# A minibinder for a nuclear transport factor 2 family protein

A lysine on a strand of the target, close to other basic residues, offered a binder both a charged tip for pairing and a hydrocarbon stem for packing. The target was a nuclear transport factor 2 family protein from Methanocorpusculaceae, possibly one domain of it, and the starting design was a 73-residue minibinder that met it mainly through strands. All structures and binding outcomes described here were computed, not measured.

Target sequence: MMKPPVQSEEEISKTLLSLLDAYETADIVGIQRYMSRDVDIHVHELNLRGCAAFFKIYHPEKITLSDFSVKTLGDVGWGYGTITRKNSVMHFSTVFKKKRNHEWKMVHLHLSDACL

Starting design: FENDEVLSFSENRFIDDDGDRIVIKLYPLKGPIPYRVEVYLRGNRYVITMRRIPGTNEYETSMIIEPASEEEQ

Here is the predicted structure of the unmutated complex.
């Protein structure tokens, strides 16, 4: 049965919050549950391909999600928003793919510095 | 679009944990987020565009889906 777009958007938002919680608590299994093994991460001009590259520079820290807007269509969700880490604010965009078990998984992340 | 597409175009092709072939094409703009993102998944092409609303830091976004064609790589 096809879910309405609002319910799918809520599912992606919960998935992102779960991923950020796993990130904060060094829950590597949790990160891998919500992030594709081959995730495409673009930070400024740096392009990281895959969780292995991400984990080489990873350290746990609190990341607060503020504005997040997401749309879904079919098996893809796209969104953008703002996160805060310490005194740093970053603007992001992200793509989620719906897995065959109907859970969402991040496949793309773009991060840049934001001005406040 | 021509110079920004050439300078900032990127493409990532992979098979994710589910065995799905995915292609993600990015058309970054000057500024913090991509103007256009294309996702090829399960025989479909998703085209995501993002346009800054003039005079603000807010963005209009759209997403369309169409059947993938010979561009599915």
């Amino acid at each position: 049965m096809m879910k309405p777009p609002v319910q799918s958007e809520e599912e992606i938002s919960k998935t992102l919050l779960s991923l950020l919680d796993a990130y904060e608590t060094a829950d590597i299994v949790g990160i891998q549950r919500y992030m594709s093994r081959d995730v495409d991460i673009h930070v400024h001009e740096l392009n990281l391909r895959g969780c292995a590259a991400f984990f080489k520079i990873y350290h746990p820290e609190k990341i607060t999600l503020s504005d997040f807007s997401v749309k879904t269509l079919g098996d893809v969700g796209w969104g953008y928003g703002t996160i805060t880490r310490k005194n740093s604010v970053m603007h992001f965009s992200t793509v989620f793919k719906k897995k065959r078990n109907h859970e969402w998984k991040m496949v793309h992340l773009h991060l840049s510095d934001a001005c406040l | 679009f021509e110079n920004d597409e050439v300078l900032s175009f990127s493409e990532n092709r992979f098979i994710d944990d589910d065995g799905d072939r995915i292609v993600i094409k990015l058309y970054p703009l000057k500024g913090p987020i991509p103007y256009r993102v294309e996702v090829y998944l399960r025989g479909n092409r998703y085209v995501i565009t993002m346009r800054r609303i003039p005079g603000t830091n807010e963005y209009e976004t759209s997403m369309i889906i169409e059947p993938a064609s010979e561009e599915e790589q």

Round 1. The binder mutations D20→W/I33→K came out far behind the starting design in the prediction. D20, on the second strand, had formed salt bridges with the target's K97 and R100, while loop residue I33 only grazed target F92 and S93. The variant could not be placed reliably, and the two effects could not be separated.

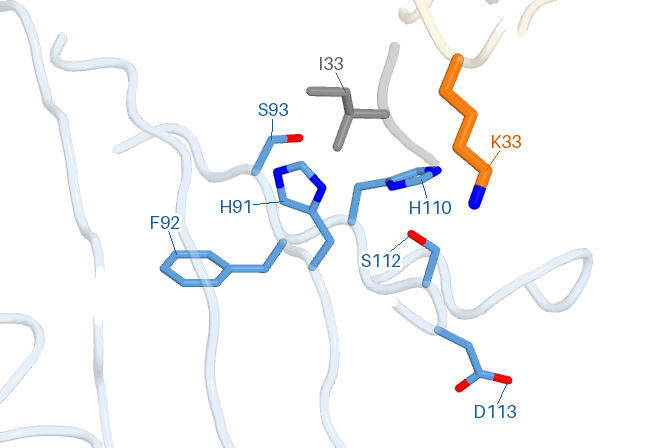
I33→K laid onto the earlier design's pose near target F92 and S93, with the old side chain gray, the new one orange and target residues blue. Dashes in these pictures mark polar contacts in a single prediction; some don't hold up in repeat predictions, and the text doesn't count them.

Round 2. With D16→N/L41→Y, predicted affinity decreased sharply. Both original residues had packed against the target's K97, from the first and third strands, and D16 had also paired with its charge. Removing that acid or enlarging the leucine could have been responsible; no dependable pose emerged.

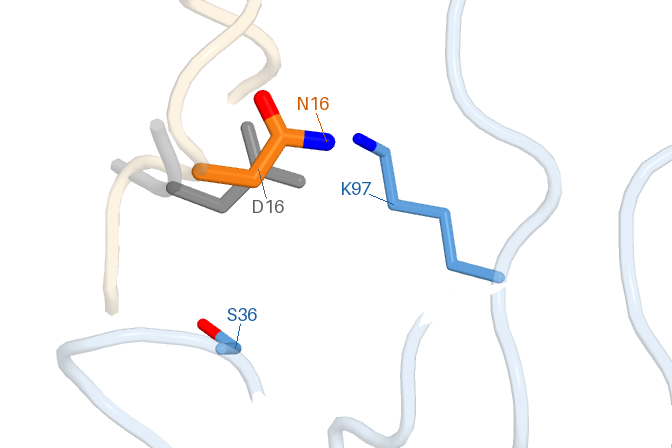
D16→N laid onto the earlier design's pose beside target S36 and K97.

Round 3. Y46→I fell far behind in the prediction. This fourth-strand tyrosine had rested on target V76 and hydrogen-bonded to the backbone of target D75. Isoleucine has neither the reach nor the hydroxyl, which may explain why the binding arrangement became uncertain.

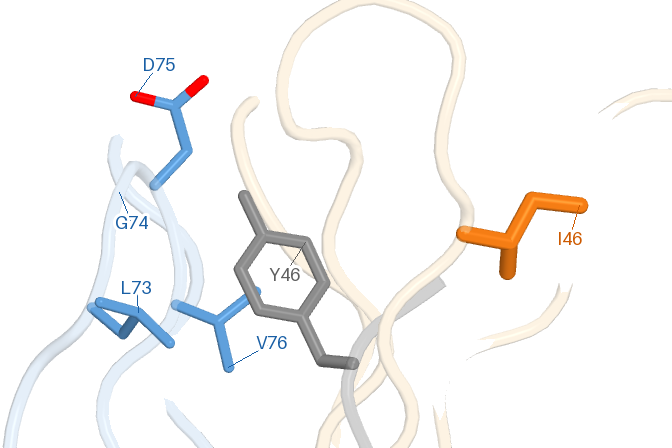
Y46→I laid onto the earlier design's pose near target D75 and V76.

Round 4. L41→F left predicted affinity about the same and was not kept. Phenylalanine extended the leucine's contact with target K97 to D75 and V76. Binder D17 gained a salt bridge to target K99, while binder D20 lost its bridge to K97. The position evidently had room for a ring, without clear benefit.

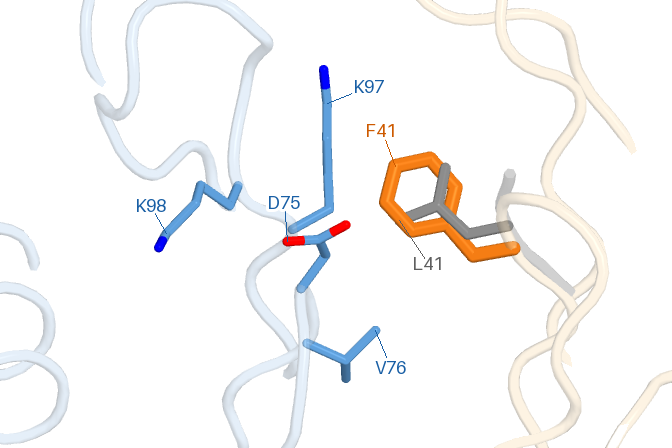
L41→F among target D75, V76 and K97.

Round 5. D20→L alone brought a large decrease in predicted affinity. Leucine could not pair with target K97 or R100, and no reliable pose was found. Since round 4 had tolerated losing one of these bridges, what mattered was probably having an acid beside the basic patch.

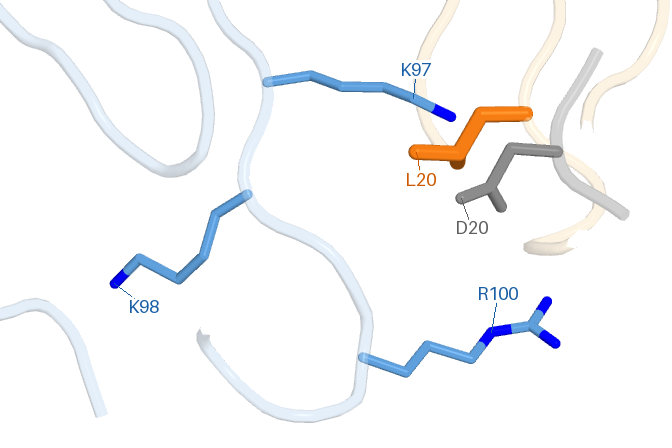
D20→L near target K97 and R100.

Round 6. E11→D/M63→Q came out behind in the prediction. On the fifth strand, methionine had packed against target T72 and L73; glutamine kept only L73. The shortened residue 11 lost a marginal contact with target R49, and binder Y46 lost its hydrogen bond. A polar amide may have suited the leucine surface poorly, but neither mutation was tested alone.

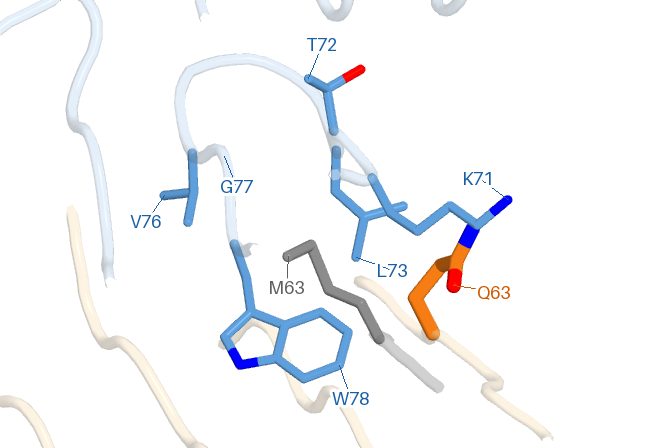
M63→Q beside target T72 and L73.

Round 7. Predicted affinity decreased steeply with Y46→E. The ring that had covered target V76 gave way to a carboxylate, which cannot donate a hydrogen bond and might be repelled by target D75. The model found no convincing placement.

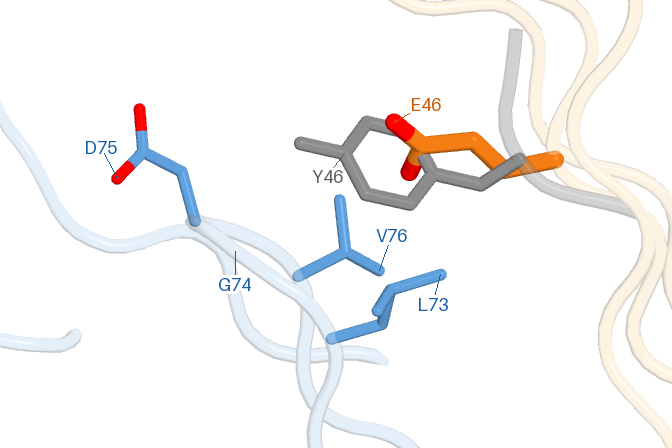
Y46→E near target D75 and V76.

Round 8. I22→R came out far behind in the prediction. The second-strand isoleucine had packed on target K97, which arginine hardly reached. Binder N12 and R42 also lost hydrogen bonds, to target R49 and the K98 backbone respectively. A long cation was probably a poor neighbour for the lysine.

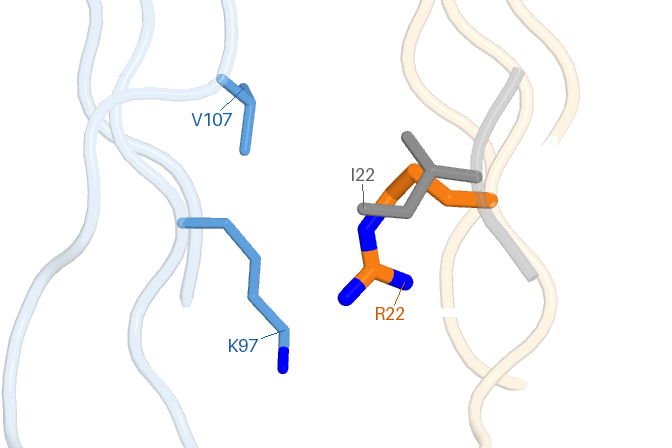
I22→R near target K97 and V107.

Round 9. Under M50→L/I64→V, predicted affinity decreased. Residue 50, on the fourth strand, still lay against target W78 and Y80, and residue 64 still just brushed target L73. The contacts did not explain the decline.

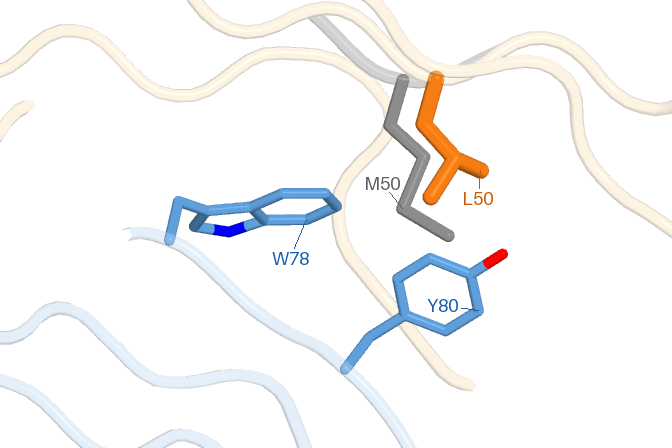
M50→L against target W78 and Y80.

Round 10. N12→A/D20→Y finished far behind in the prediction, without a trustworthy pose. First-strand N12 had touched target D40 and hydrogen-bonded to target R49, a bond alanine's side chain cannot make. Given round 5, losing the acid at position 20 might have been sufficient.

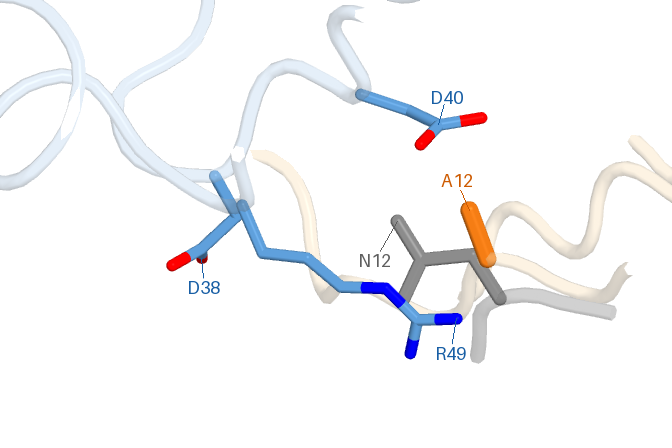
N12→A laid onto the earlier design's pose near target D38, D40 and R49.

Round 11. The loop mutations P32→I/R42→W decreased predicted affinity. Tryptophan packed on target D75 and K97 and removed a like-charge pairing, but gave up arginine's salt bridge to D75 and hydrogen bond to the target's K98 backbone. Residue 32 lost contact with target H91, and binder Y46 lost its hydrogen bond. The polar losses may have outweighed the new packing.

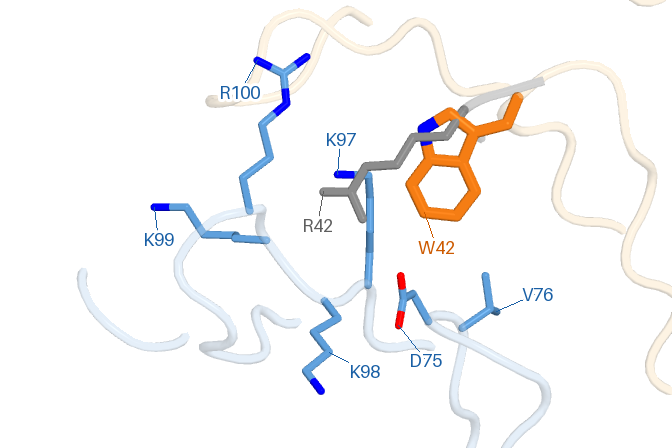
R42→W near target D75, K97, K98 and R100.

Round 12. E11→W/D20→Y came out far behind in the prediction and could not be positioned reliably. E11 had been peripheral, so the missing charge opposite target K97 and R100 was again the likelier cause.

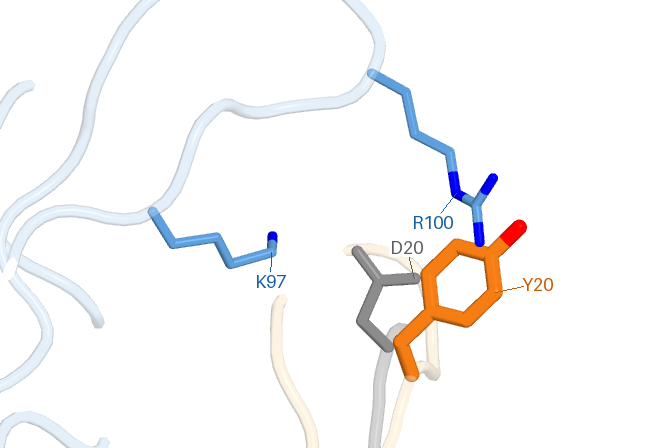
D20→Y laid onto the earlier design's pose beside target K97 and R100.

Round 13. N12→Y decreased predicted affinity. Tyrosine kept target D40, reached H108 and traded the hydrogen bond to R49 for one to H42. Meanwhile binder R42 and Y46 lost their hydrogen bonds to the target backbone, and binder T61 left target W78. The larger ring seemed to gain local contacts at the expense of the wider fit.

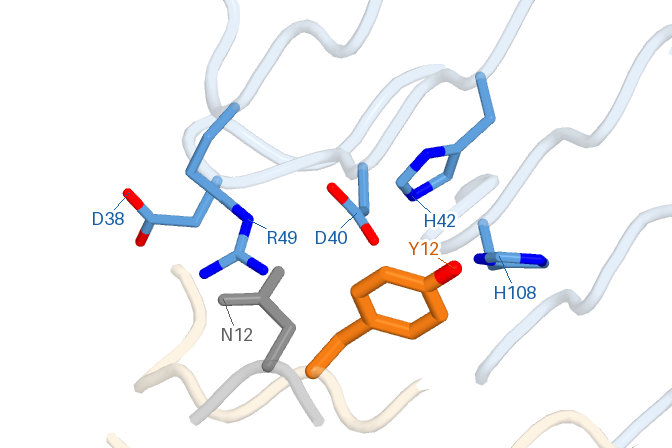
N12→Y among target D40, H42, R49 and H108.

Round 14. I22→V came out ahead in the prediction and became the best design so far. Valine still packed on target K97. Binder D17 switched its salt bridge from target K105 to K99, binder D18 also paired with K99, and the backbone of binder I15 hydrogen-bonded to target R37. Trimming one carbon may have let this region settle more favorably.

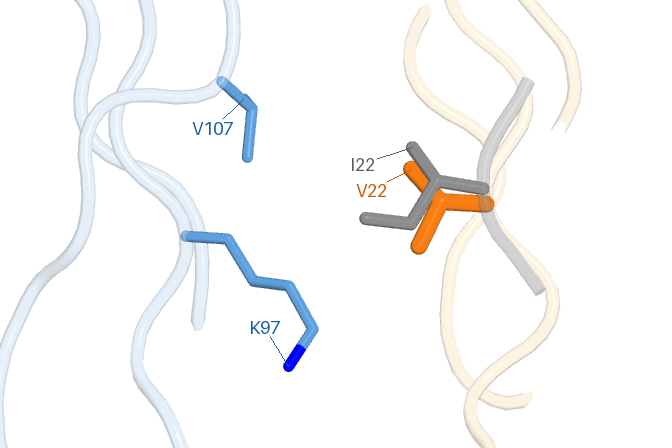
I22→V beside target K97 and V107.

Round 15. Added to that design, P34→K/M63→F increased predicted affinity and was carried forward. Phenylalanine kept methionine's contacts with target T72, L73 and V76 and added K71 and W78, plausibly filling this surface better. K34 made no lasting target contact, but its binder neighbour Y35 gained hydrogen bonds to target S93 and H108. Either mutation could therefore have contributed.

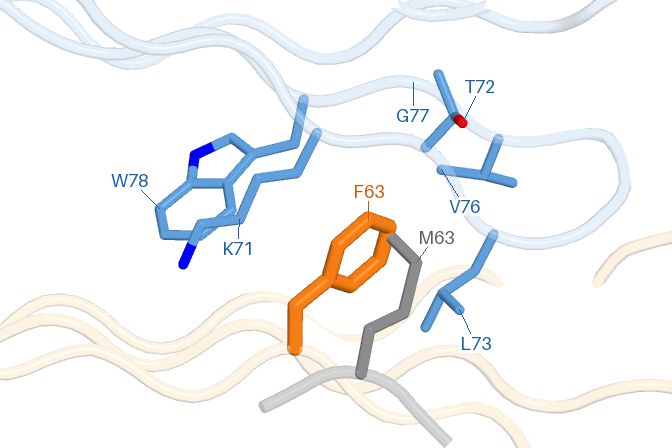
M63→F among target K71, T72, L73, V76 and W78.

Round 16. Y46→I, made this time on the best design so far, came out far behind in the prediction. The binder shifted, and isoleucine met target W78 in place of L73, V76 and the D75 backbone. Binder N12 and F14 lost contacts too, suggesting that the tyrosine helped hold the whole binder in register.

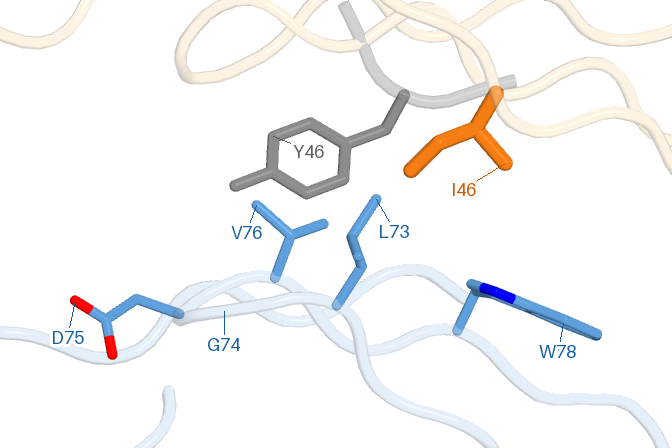
Y46→I near target L73, D75, V76 and W78.

Round 17. With P28→R, predicted affinity increased, and the mutation was kept. This second-strand proline had made no steady target contact, and arginine only skimmed target H110, while binder Y35 and V37 lost contacts with target H108. The contacts left the gain unexplained.

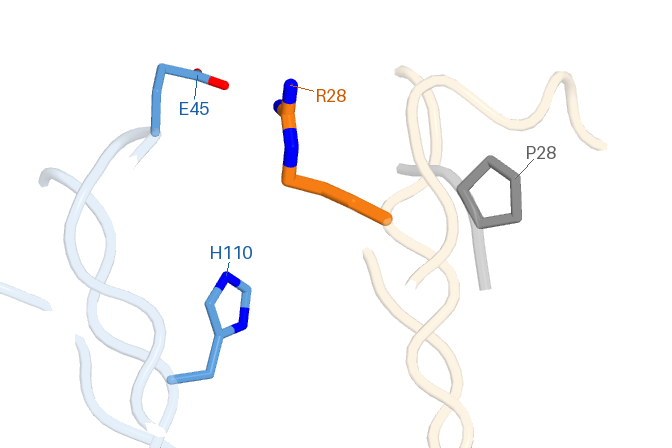
P28→R near target E45 and H110.

The best design overall carried I22→V/P28→R/P34→K/M63→F. It came out far ahead of the start in the prediction, with a confidently modelled interface.

Final design: FENDEVLSFSENRFIDDDGDRVVIKLYRLKGPIKYRVEVYLRGNRYVITMRRIPGTNEYETSFIIEPASEEEQ

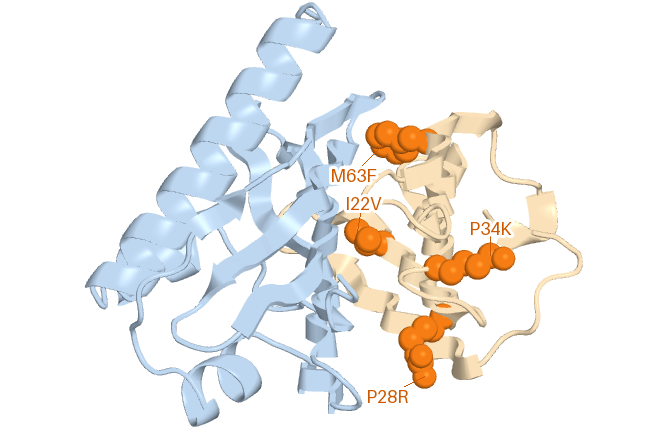
The final complex, with the target pale blue, the binder pale orange and side chains that differ from the start as orange spheres.

The predictions favored a binder that surrounded the target's K97, K99 and R100 with acids, at binder positions 16, 17, 18 and 20, and packed a small hydrophobic residue against K97 from position 22. They also favored tyrosine at 46, joining nonpolar packing to a hydrogen bond with the target's D75 backbone, and asparagine over tyrosine at 12. The best design covered the target surface from L73 to Y80 with I48, M50, F63 and I65, paired its R42 with target D75, and had arginine at 28 for unclear reasons. Support for the residues at 16, 42, 50 and 63 came only from paired mutations. The clearest things to avoid were a nonpolar residue at 20, a long cation at 22, and an aliphatic or acidic substitute for the tyrosine at 46.